Reading a Nanobody Interface on a Phage Tail Terminator

The starting design is a 113-residue nanobody modelled with all three CDR loops against one patch of its target, a tail terminator from an unclassified Caudoviricetes phage. The structures and binding effects described here, however plausible, are computed rather than measured.

Target sequence: MVVVKDETPYANIELVLMEFLKTFGETDTVVPPDGVKGIQINRMAGEPDDGLTDYPRVRVLVYDDDYVEAQRTAEKIRQRIYTLDNGGHIVMPPEADVDLAGKTVLFDTARGDVPPENEAYPNPERVQVSGYYAFSLRRPN

Starting nanobody: DVQLVESGGGLVQPGGSLRLSCAASESSFSLRAMAWYRQGPGEQRELVAVITSLGNTYYADSVKGRFTISRDNAKNMVYLLMSNLRPEDTAVYYCNRGRNAPWGQGTQVTVSS

Predicted complex (target, then binder):
Amino acid sequence: MVVVKDETPYANIELVLMEFLKTFGETDTVVPPDGVKGIQINRMAGEPDDGLTDYPRVRVLVYDDDYVEAQRTAEKIRQRIYTLDNGGHIVMPPEADVDLAGKTVLFDTARGDVPPENEAYPNPERVQVSGYYAFSLRRPN
Amino acid sequence: DVQLVESGGGLVQPGGSLRLSCAASESSFSLRAMAWYRQGPGEQRELVAVITSLGNTYYADSVKGRFTISRDNAKNMVYLLMSNLRPEDTAVYYCNRGRNAPWGQGTQVTVSS
């Protein structure tokens, strides 16, 4: 007889961070509309999971028409993400995605890989500042 | 993966009004900036109006003072109230969260005398 282990999906880190960072600007996984000061959040390759812990790497891109403001926002985001390190958590609202609604997402670690940096962006009227973060977290409960 | 359905288009006389609606199916709608775009015959899509998650709005110069964008997060709806319509406003109107997100079918607005 085969015993099926926990099939609860790992948290969708993009949706979790969209909720967590929404106070800094318009969050999405795509480039914001022209003129919008927005925050683009994309899951990238990370470490393989071990069946208990997920290890996502996430790119966070800040869009603004002013470099100083973009860098300021990126630094605030970095500090807010660091509050998740060493046992931080996010309680997802009841209207969240079905796999997250009302659940707590508990982080083991949250670390920056590279400090925020200005990236070349094809549109000269728009500034893009990137940050990269690595997380470890358990299934939501 | 967000499915967007535009509606409310039609034939209207110059000076008339229409209200376009955009229904979104995703529960994360309230976090996202939303925009209306339009595309006339043989033209590229152009941005018409933007509404942020907090309700701040931005308009293309060609529609300022005539169009009003609004949203109802409880119903996952975005609206575009178009007033004092001109023949130049004739286009297919689309709502979207950004140019590189999937597009809906759009809704045709035709302004003719």
């Amino acid at each position: 007889m085969v015993v099926v282990k926990d099939e609860t999906p790992y948290a969708n880190i993009e949706l979790v961070l969209m909720e967590f960072l929404k106070t800094f600007g318009e969050t999405d996984t795509v480039v914001p509309p022209d003129g919008v000061k927005g925050i683009q959040i994309n899951r990238m390759a990370g470490e393989p999971d071990d069946g208990l812990t997920d290890y996502p790497r996430v790119r966070v891109l800040v869009y603004d028409d002013d470099y100083v403001e973009a860098q300021r926002t990126a630094e605030k985001i970095r500090q807010r993400i660091y509050t998740l390190d060493n046992g931080g958590h996010i309680v997802m609202p009841p209207e969240a995605d079905v796999d997250l609604a009302g659940k707590t997402v508990l982080f083991d670690t949250a670390r920056g890989d590279v400090p925020p940096e200005n990236e070349a962006y094809p549109n000269p009227e728009r500034v893009q500042v990137s940050g990269y973060y690595a997380f470890s977290l358990r299934r939501p409960n | 993966d967000v499915q967007l359905v535009e509606s409310g288009g039609g034939l209207v006389q110059p000076g008339g009004s229409l209200r376009l609606s955009c229904a979104a199916s995703e529960s994360s709608f309230s976090l996202r900036a939303m925009a209306w775009y339009r595309q006339g015959p043989g033209e590229q899509r152009e941005l018409v109006a933007v509404i942020t998650s907090l309700g701040n709005t931005y308009y293309a110069d060609s529609v300022k003072g005539r169009f009003t964008i609004s949203r109802d997060n409880a119903k996952n709806m975005v609206y575009l109230l178009m007033s004092n319509l001109r023949p130049e406003d004739t286009a297919v109107y689309y709502c979207n969260r950004g140019r590189n997100a999937p597009w809906g079918q759009g809704t045709q607005v035709t302004v003719s005398s």

Numbering is sequential along each chain, rather than by an antibody scheme. In CDR1, Leu31 rests on the target's helical Met18 and Lys22, Arg32 touches Met18 and forms a salt bridge with Asp28, and Ala33 meets Glu26. In CDR2, Thr52 and Ser53 also engage the target's strand at Glu26, while Val50 lies against loop residue Pro33. In CDR3, Arg97 makes another salt bridge to the target's Asp28 and, with Asn100, contacts Val30. Every replacement is in the nanobody, and each variant is compared with the working design, the best so far.

Problem: What does Ala33→Ser in CDR1 do?

Solution: It is expected to reduce affinity sharply. Ala33 sits against the target's Glu26, but with serine no reliable binding pose emerges. A hydroxyl may be costly to bury where a methyl group fits.

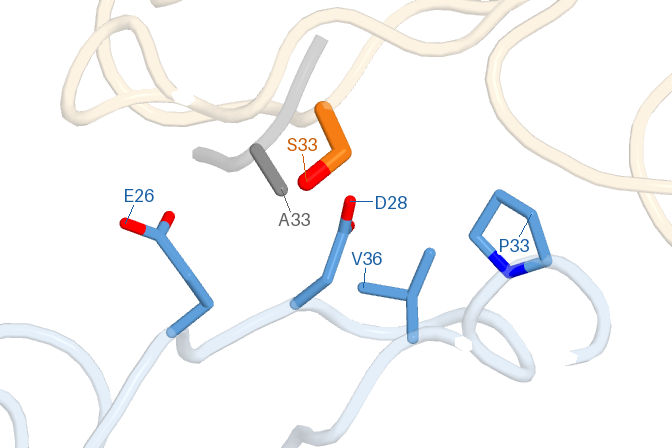
Ala33→Ser near Glu26 and Pro33, with the old side chain gray, the new one orange and target residues blue. Here and below, any dashes link polar atoms that lie close in one sampled model; a bond that most other predictions lack is treated as absent in the text.

Problem: How does Gly98→Ser in CDR3 fare?

Solution: Predicted affinity increases. Glycine only grazes the target's Val31, whereas serine packs against Val30 and hydrogen-bonds to the Val31 backbone, plausibly anchoring the loop. The nanobody's Arg99 also gains a salt bridge to Asp34, although Asn100 leaves Val30. Ser98 joins the working design.

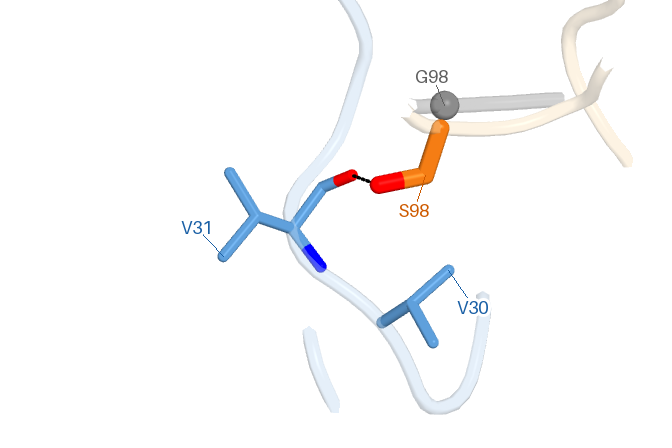
Gly98→Ser beside the target's Val30 and Val31.

Problem: What follows from Leu31→Phe + Asn100→Ile, in CDR1 and CDR3?

Solution: The variant comes out far behind in the prediction. Leu31 lies on the target's Met18 and Lys22, and Asn100 brushes Val31, but the variant has no dependable pose. The aromatic ring may crowd the helix, though either replacement could be responsible.

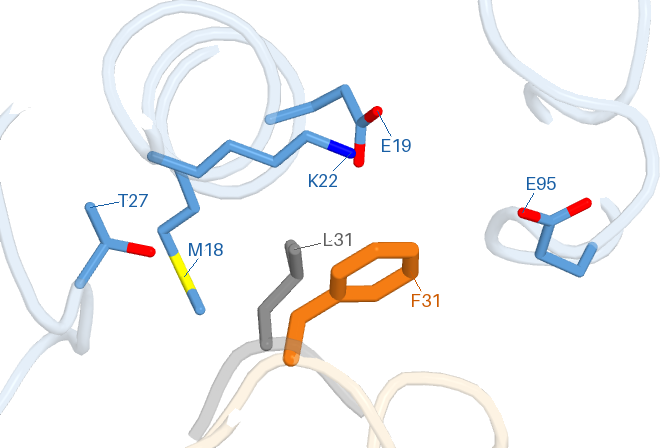
Leu31→Phe laid onto the earlier pose, near the target's Met18, Glu19 and Lys22.

Problem: What about Arg32→Leu + Val50→Met, in CDR1 and CDR2?

Solution: This is expected to be a much weaker binder. Leucine cannot reproduce the salt bridge to the target's Asp28, and methionine puts a longer chain where valine meets Pro33. No convincing complex forms in the model, and this pair alone cannot separate the two effects.

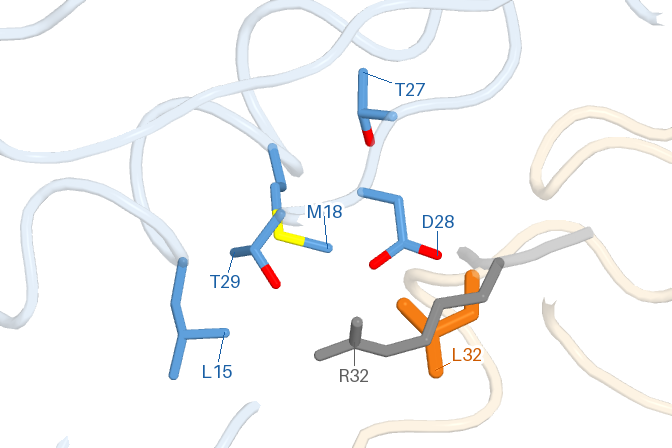
Arg32→Leu near the target's Met18 and Asp28.

Problem: How does Tyr58→Lys in CDR2 compare?

Solution: It outperforms the working design in silico and is carried forward. Tyrosine has no steady target contact, and lysine just reaches the target's Gly35. So light a touch hardly explains the gain, though a positive charge may suit a loop carrying Asp34.

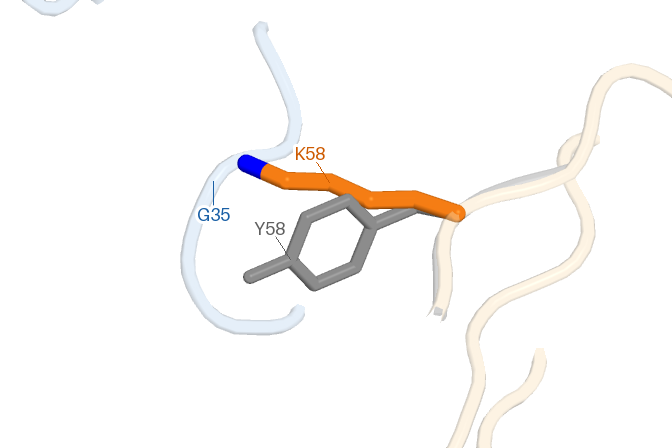
Tyr58→Lys beside the target's Gly35.

Problem: What is the effect of Leu31→Met in CDR1?

Solution: Predicted affinity decreases steeply. Methionine keeps the target's Met18 but trades Lys22 for Glu19. Elsewhere, the nanobody's Leu47 meets Asp34 and Lys58 hydrogen-bonds to the Gly35 backbone. These contacts do not account for the drop; perhaps branched leucine fits the helix better than a flexible chain.

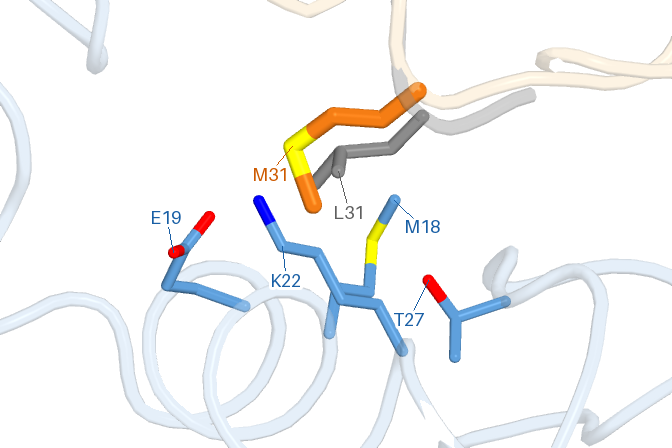
Leu31→Met near the target's Met18, Glu19 and Lys22.

Problem: How does Ala33→Gly + Arg99→Tyr, in CDR1 and CDR3, turn out?

Solution: It underperforms badly in silico. Glycine removes the methyl group lying against the target's Glu26 and Pro33, and tyrosine lacks the charge that pairs Arg99 with Asp34. Either loss could explain why the pose becomes uncertain.

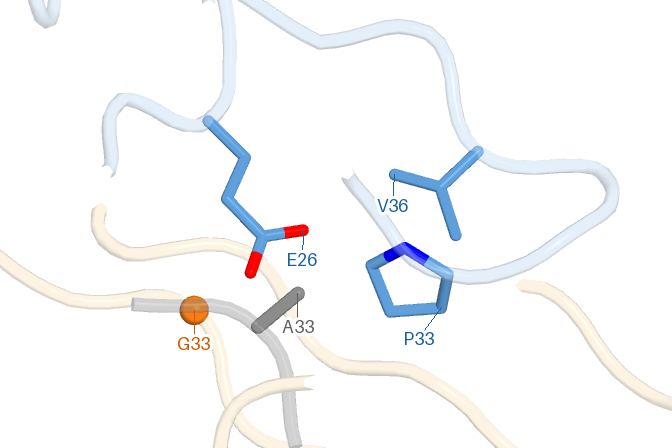
Ala33→Gly near the target's Glu26, Pro33 and Val36.

Problem: What does Ser98→Asn in CDR3 do?

Solution: It is expected to reduce affinity greatly. Serine fits against the target's Val30 while bonding to the Val31 backbone, and asparagine yields no trustworthy pose. Its amide can form hydrogen bonds too, but may be too bulky here.

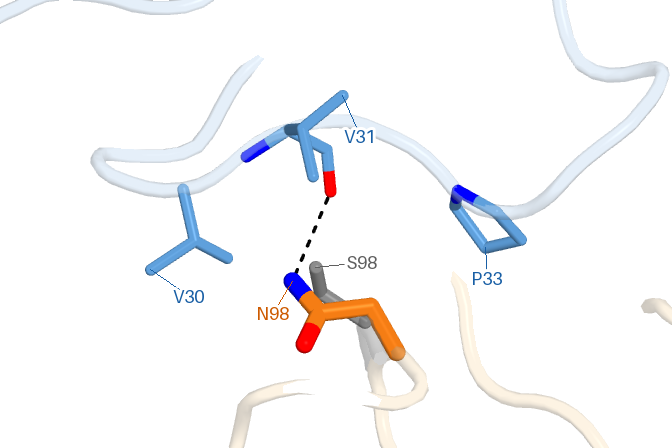
Ser98→Asn near the target's Val30, Val31 and Pro33.

Problem: What happens with Ser27→Asn in CDR1?

Solution: Predicted affinity is essentially unchanged, so Ser27 stays. Serine skims the target's Leu15 and Asp97, while asparagine settles against Leu15. This peripheral contact seems to add little.

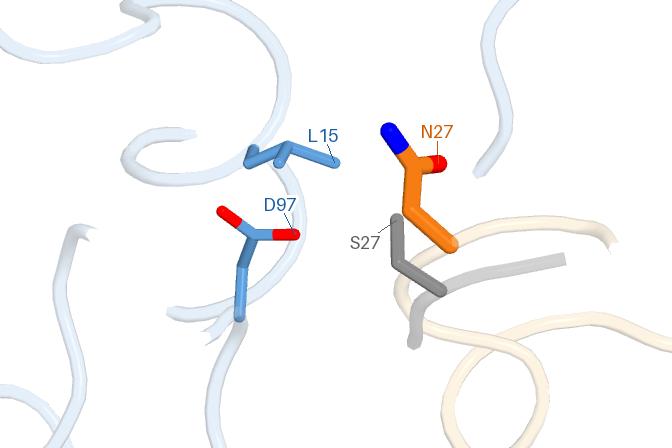
Ser27→Asn near the target's Leu15 and Asp97.

Problem: How does Ala33→Tyr + Val50→Asp, in CDR1 and CDR2, compare?

Solution: The pair falls far behind in the prediction, with no credible pose. Both original side chains touch the target's Pro33, with alanine also meeting Glu26 and valine Val36. Tyrosine may overfill this space, and aspartate brings charge to a nonpolar contact; their shares are unknown.

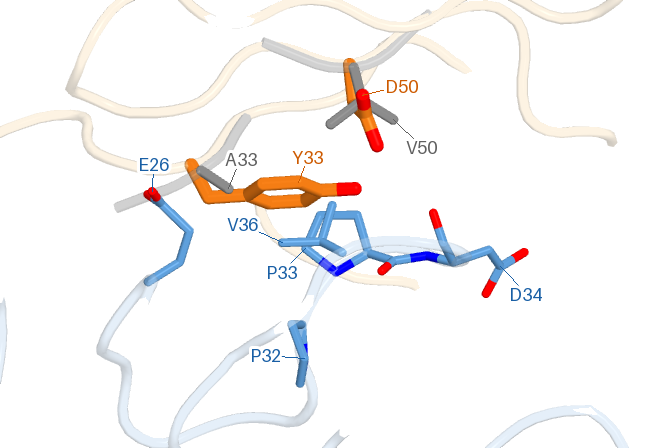
Ala33→Tyr + Val50→Asp laid onto the earlier pose, near the target's Glu26, Pro33 and Val36.

Problem: What is the result of Arg97→Gln in CDR3?

Solution: A large decrease in affinity is predicted. Arginine lies along the target's Asp28 and Val30 and pairs its charge with Asp28. Shorter, neutral glutamine cannot make that salt bridge, which may be why no reliable pose remains.

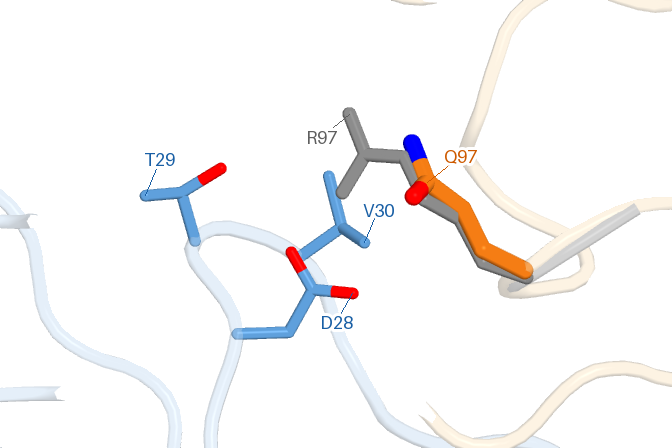
Arg97→Gln laid onto the earlier pose, near the target's Asp28 and Val30.

Problem: And Arg97→Lys at the same position?

Solution: This too is expected to be a far weaker binder, without a settled pose. Positive charge alone appears insufficient. The target's Asp28 and Val30 probably suit arginine's reach and its flat guanidinium group, which can donate several hydrogen bonds.

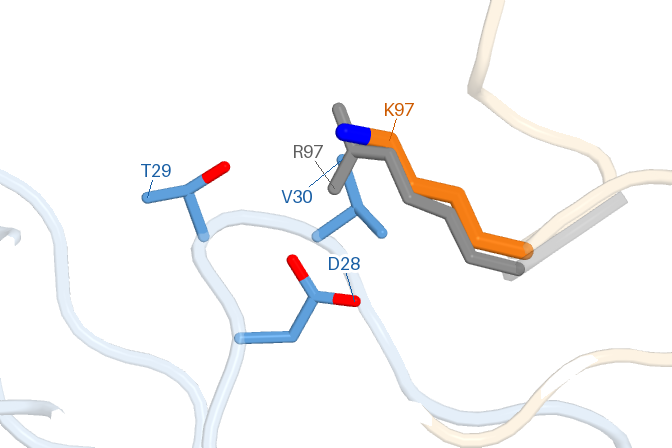
Arg97→Lys near the target's Asp28 and Val30.

Problem: What comes of Thr52→Ser + Ser53→Tyr in CDR2?

Solution: Predicted affinity decreases markedly. Thr52 packs against the target's Glu26, and Ser53 hydrogen-bonds to it through both backbone and side chain. Losing a methyl group or adding a large ring could disturb this arrangement, and the model cannot place the variant with confidence.

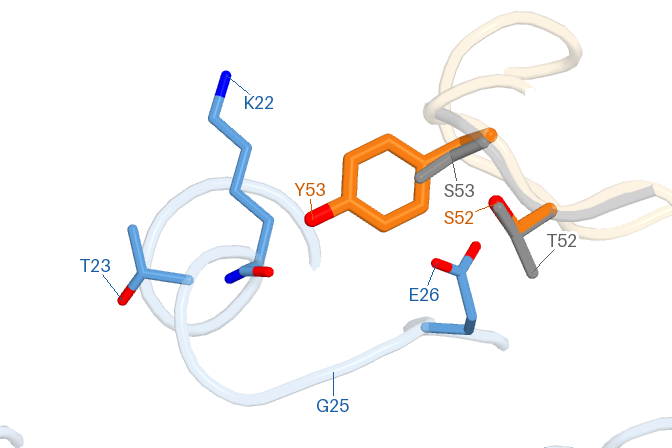
Thr52→Ser + Ser53→Tyr laid onto the earlier pose, near the target's Lys22 and Glu26.

Problem: How does Ser27→Lys + Arg32→Ile in CDR1 fare?

Solution: It comes out about level in the prediction and is not kept. Lys27 only skims the target's Asp97. Ile32 still touches Asp28 but gives up the salt bridge and Met18, while the nanobody's Lys58 gains a hydrogen bond to the Gly35 backbone. The salt bridge from position 32 thus looks dispensable, unless other changes compensate.

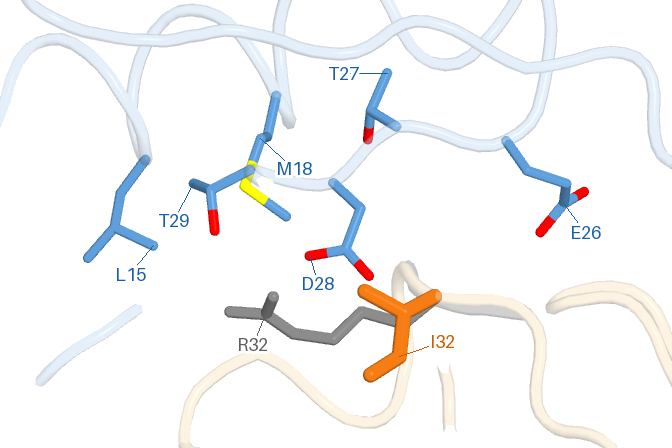
Arg32→Ile near the target's Met18 and Asp28.

Problem: What does Ser27→Arg in CDR1 do?

Solution: It underperforms in silico. Arginine packs against the target's Asp97, which serine only brushes, but forms no salt bridge. The nanobody's Lys58 again bonds to the Gly35 backbone. The added contacts leave the decline unexplained.

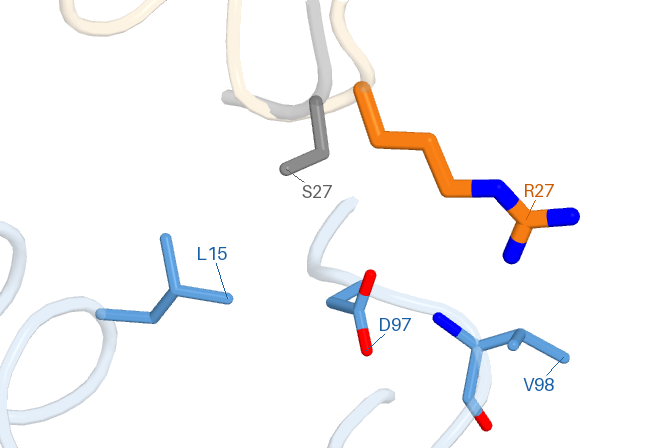
Ser27→Arg near the target's Leu15 and Asp97.

Problem: What follows from Arg32→Leu + Asn100→Asp, in CDR1 and CDR3?

Solution: The pair is expected to enhance affinity, and both replacements enter the working design. Leu32 rests on the target's Asp28 without arginine's salt bridge or Met18 contact, and Asp100 touches Val31 as asparagine does. The nanobody's Leu47 and Lys58 now pack against Asp34 and Gly35 respectively, while Leu31 loses Lys22. Neither replacement can be credited alone. Since leucine is tolerated here, Val50→Met becomes the likelier cause of the earlier pair's loss.

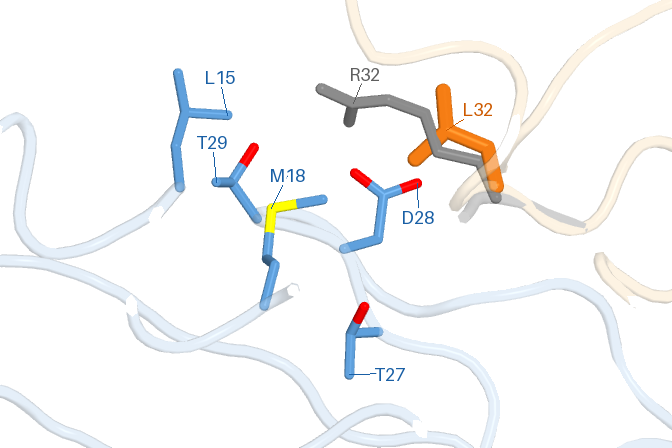
Arg32→Leu near the target's Met18, Thr27 and Asp28.

Problem: What is the effect of Ser27→Ala in CDR1?

Solution: No real change in affinity is predicted, and serine is retained. Alanine loses the faint touch on the target's Asp97, while the nanobody's Leu31 picks up Glu19 and Lys22. The hydroxyl apparently matters little.

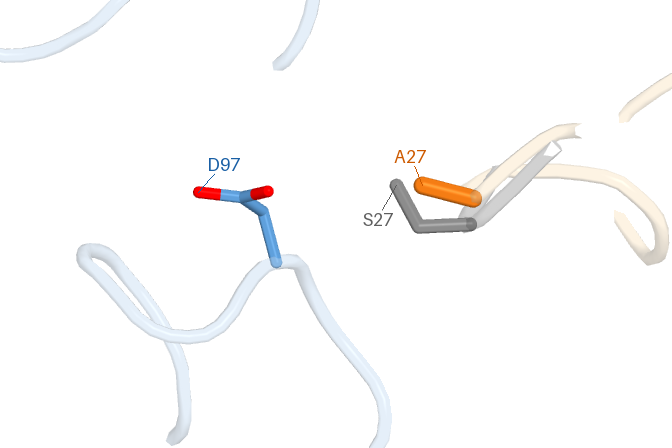
Ser27→Ala near the target's Asp97.

Problem: How does Ser53→Lys + Arg97→Thr, in CDR2 and CDR3, compare?

Solution: It is expected to be a much weaker binder, with no dependable pose. Lysine removes the hydroxyl that bonds to the target's Glu26, and threonine cannot form a salt bridge to Asp28. Earlier results make position 97 a sufficient suspect, but Lys53 may contribute.

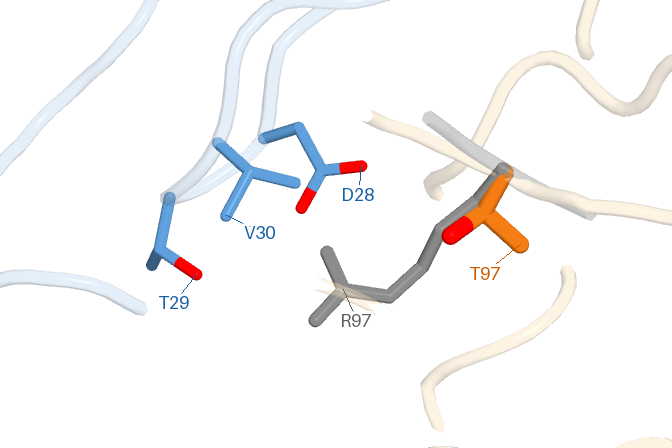
Arg97→Thr laid onto the earlier pose, near the target's Asp28 and Val30.

The best design overall carries Arg32→Leu + Tyr58→Lys + Gly98→Ser + Asn100→Asp. It comes out far ahead of the start in the prediction, with a confidently modelled interface.

Final nanobody: DVQLVESGGGLVQPGGSLRLSCAASESSFSLLAMAWYRQGPGEQRELVAVITSLGNTKYADSVKGRFTISRDNAKNMVYLLMSNLRPEDTAVYYCNRSRDAPWGQGTQVTVSS

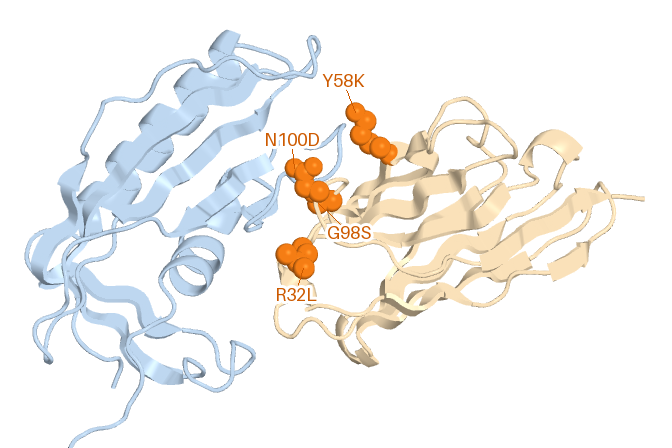
The final complex, with the target pale blue, the nanobody pale orange and side chains that differ from the start as orange spheres.

The predictions favor a binder that follows the target's strand and loop from Glu26 to Gly35. They want arginine at nanobody position 97 for Asp28 and Val30, a small hydroxyl at 98 for the Val31 backbone, and lysine at 58, which bonds to the Gly35 backbone in the final model. Compact, nonpolar Ala33, Ala35 and Val50 meet the target's Pro33, framework Leu47 meets Asp34, and Leu31 covers Met18. Thr52 and Ser53 hold the target's Glu26, though they are varied only in pairs. Leu32 and Asp100 are favored together, so a second salt bridge to Asp28 seems unnecessary.

The predictions argue against replacing the nanobody's Arg97, even with lysine, and against serine at 33, asparagine at 98 and methionine at 31. Paired results also caution against other changes at 33, 50, 52 and 53. Position 27 accepts asparagine or alanine without predicted benefit, but arginine is best avoided there.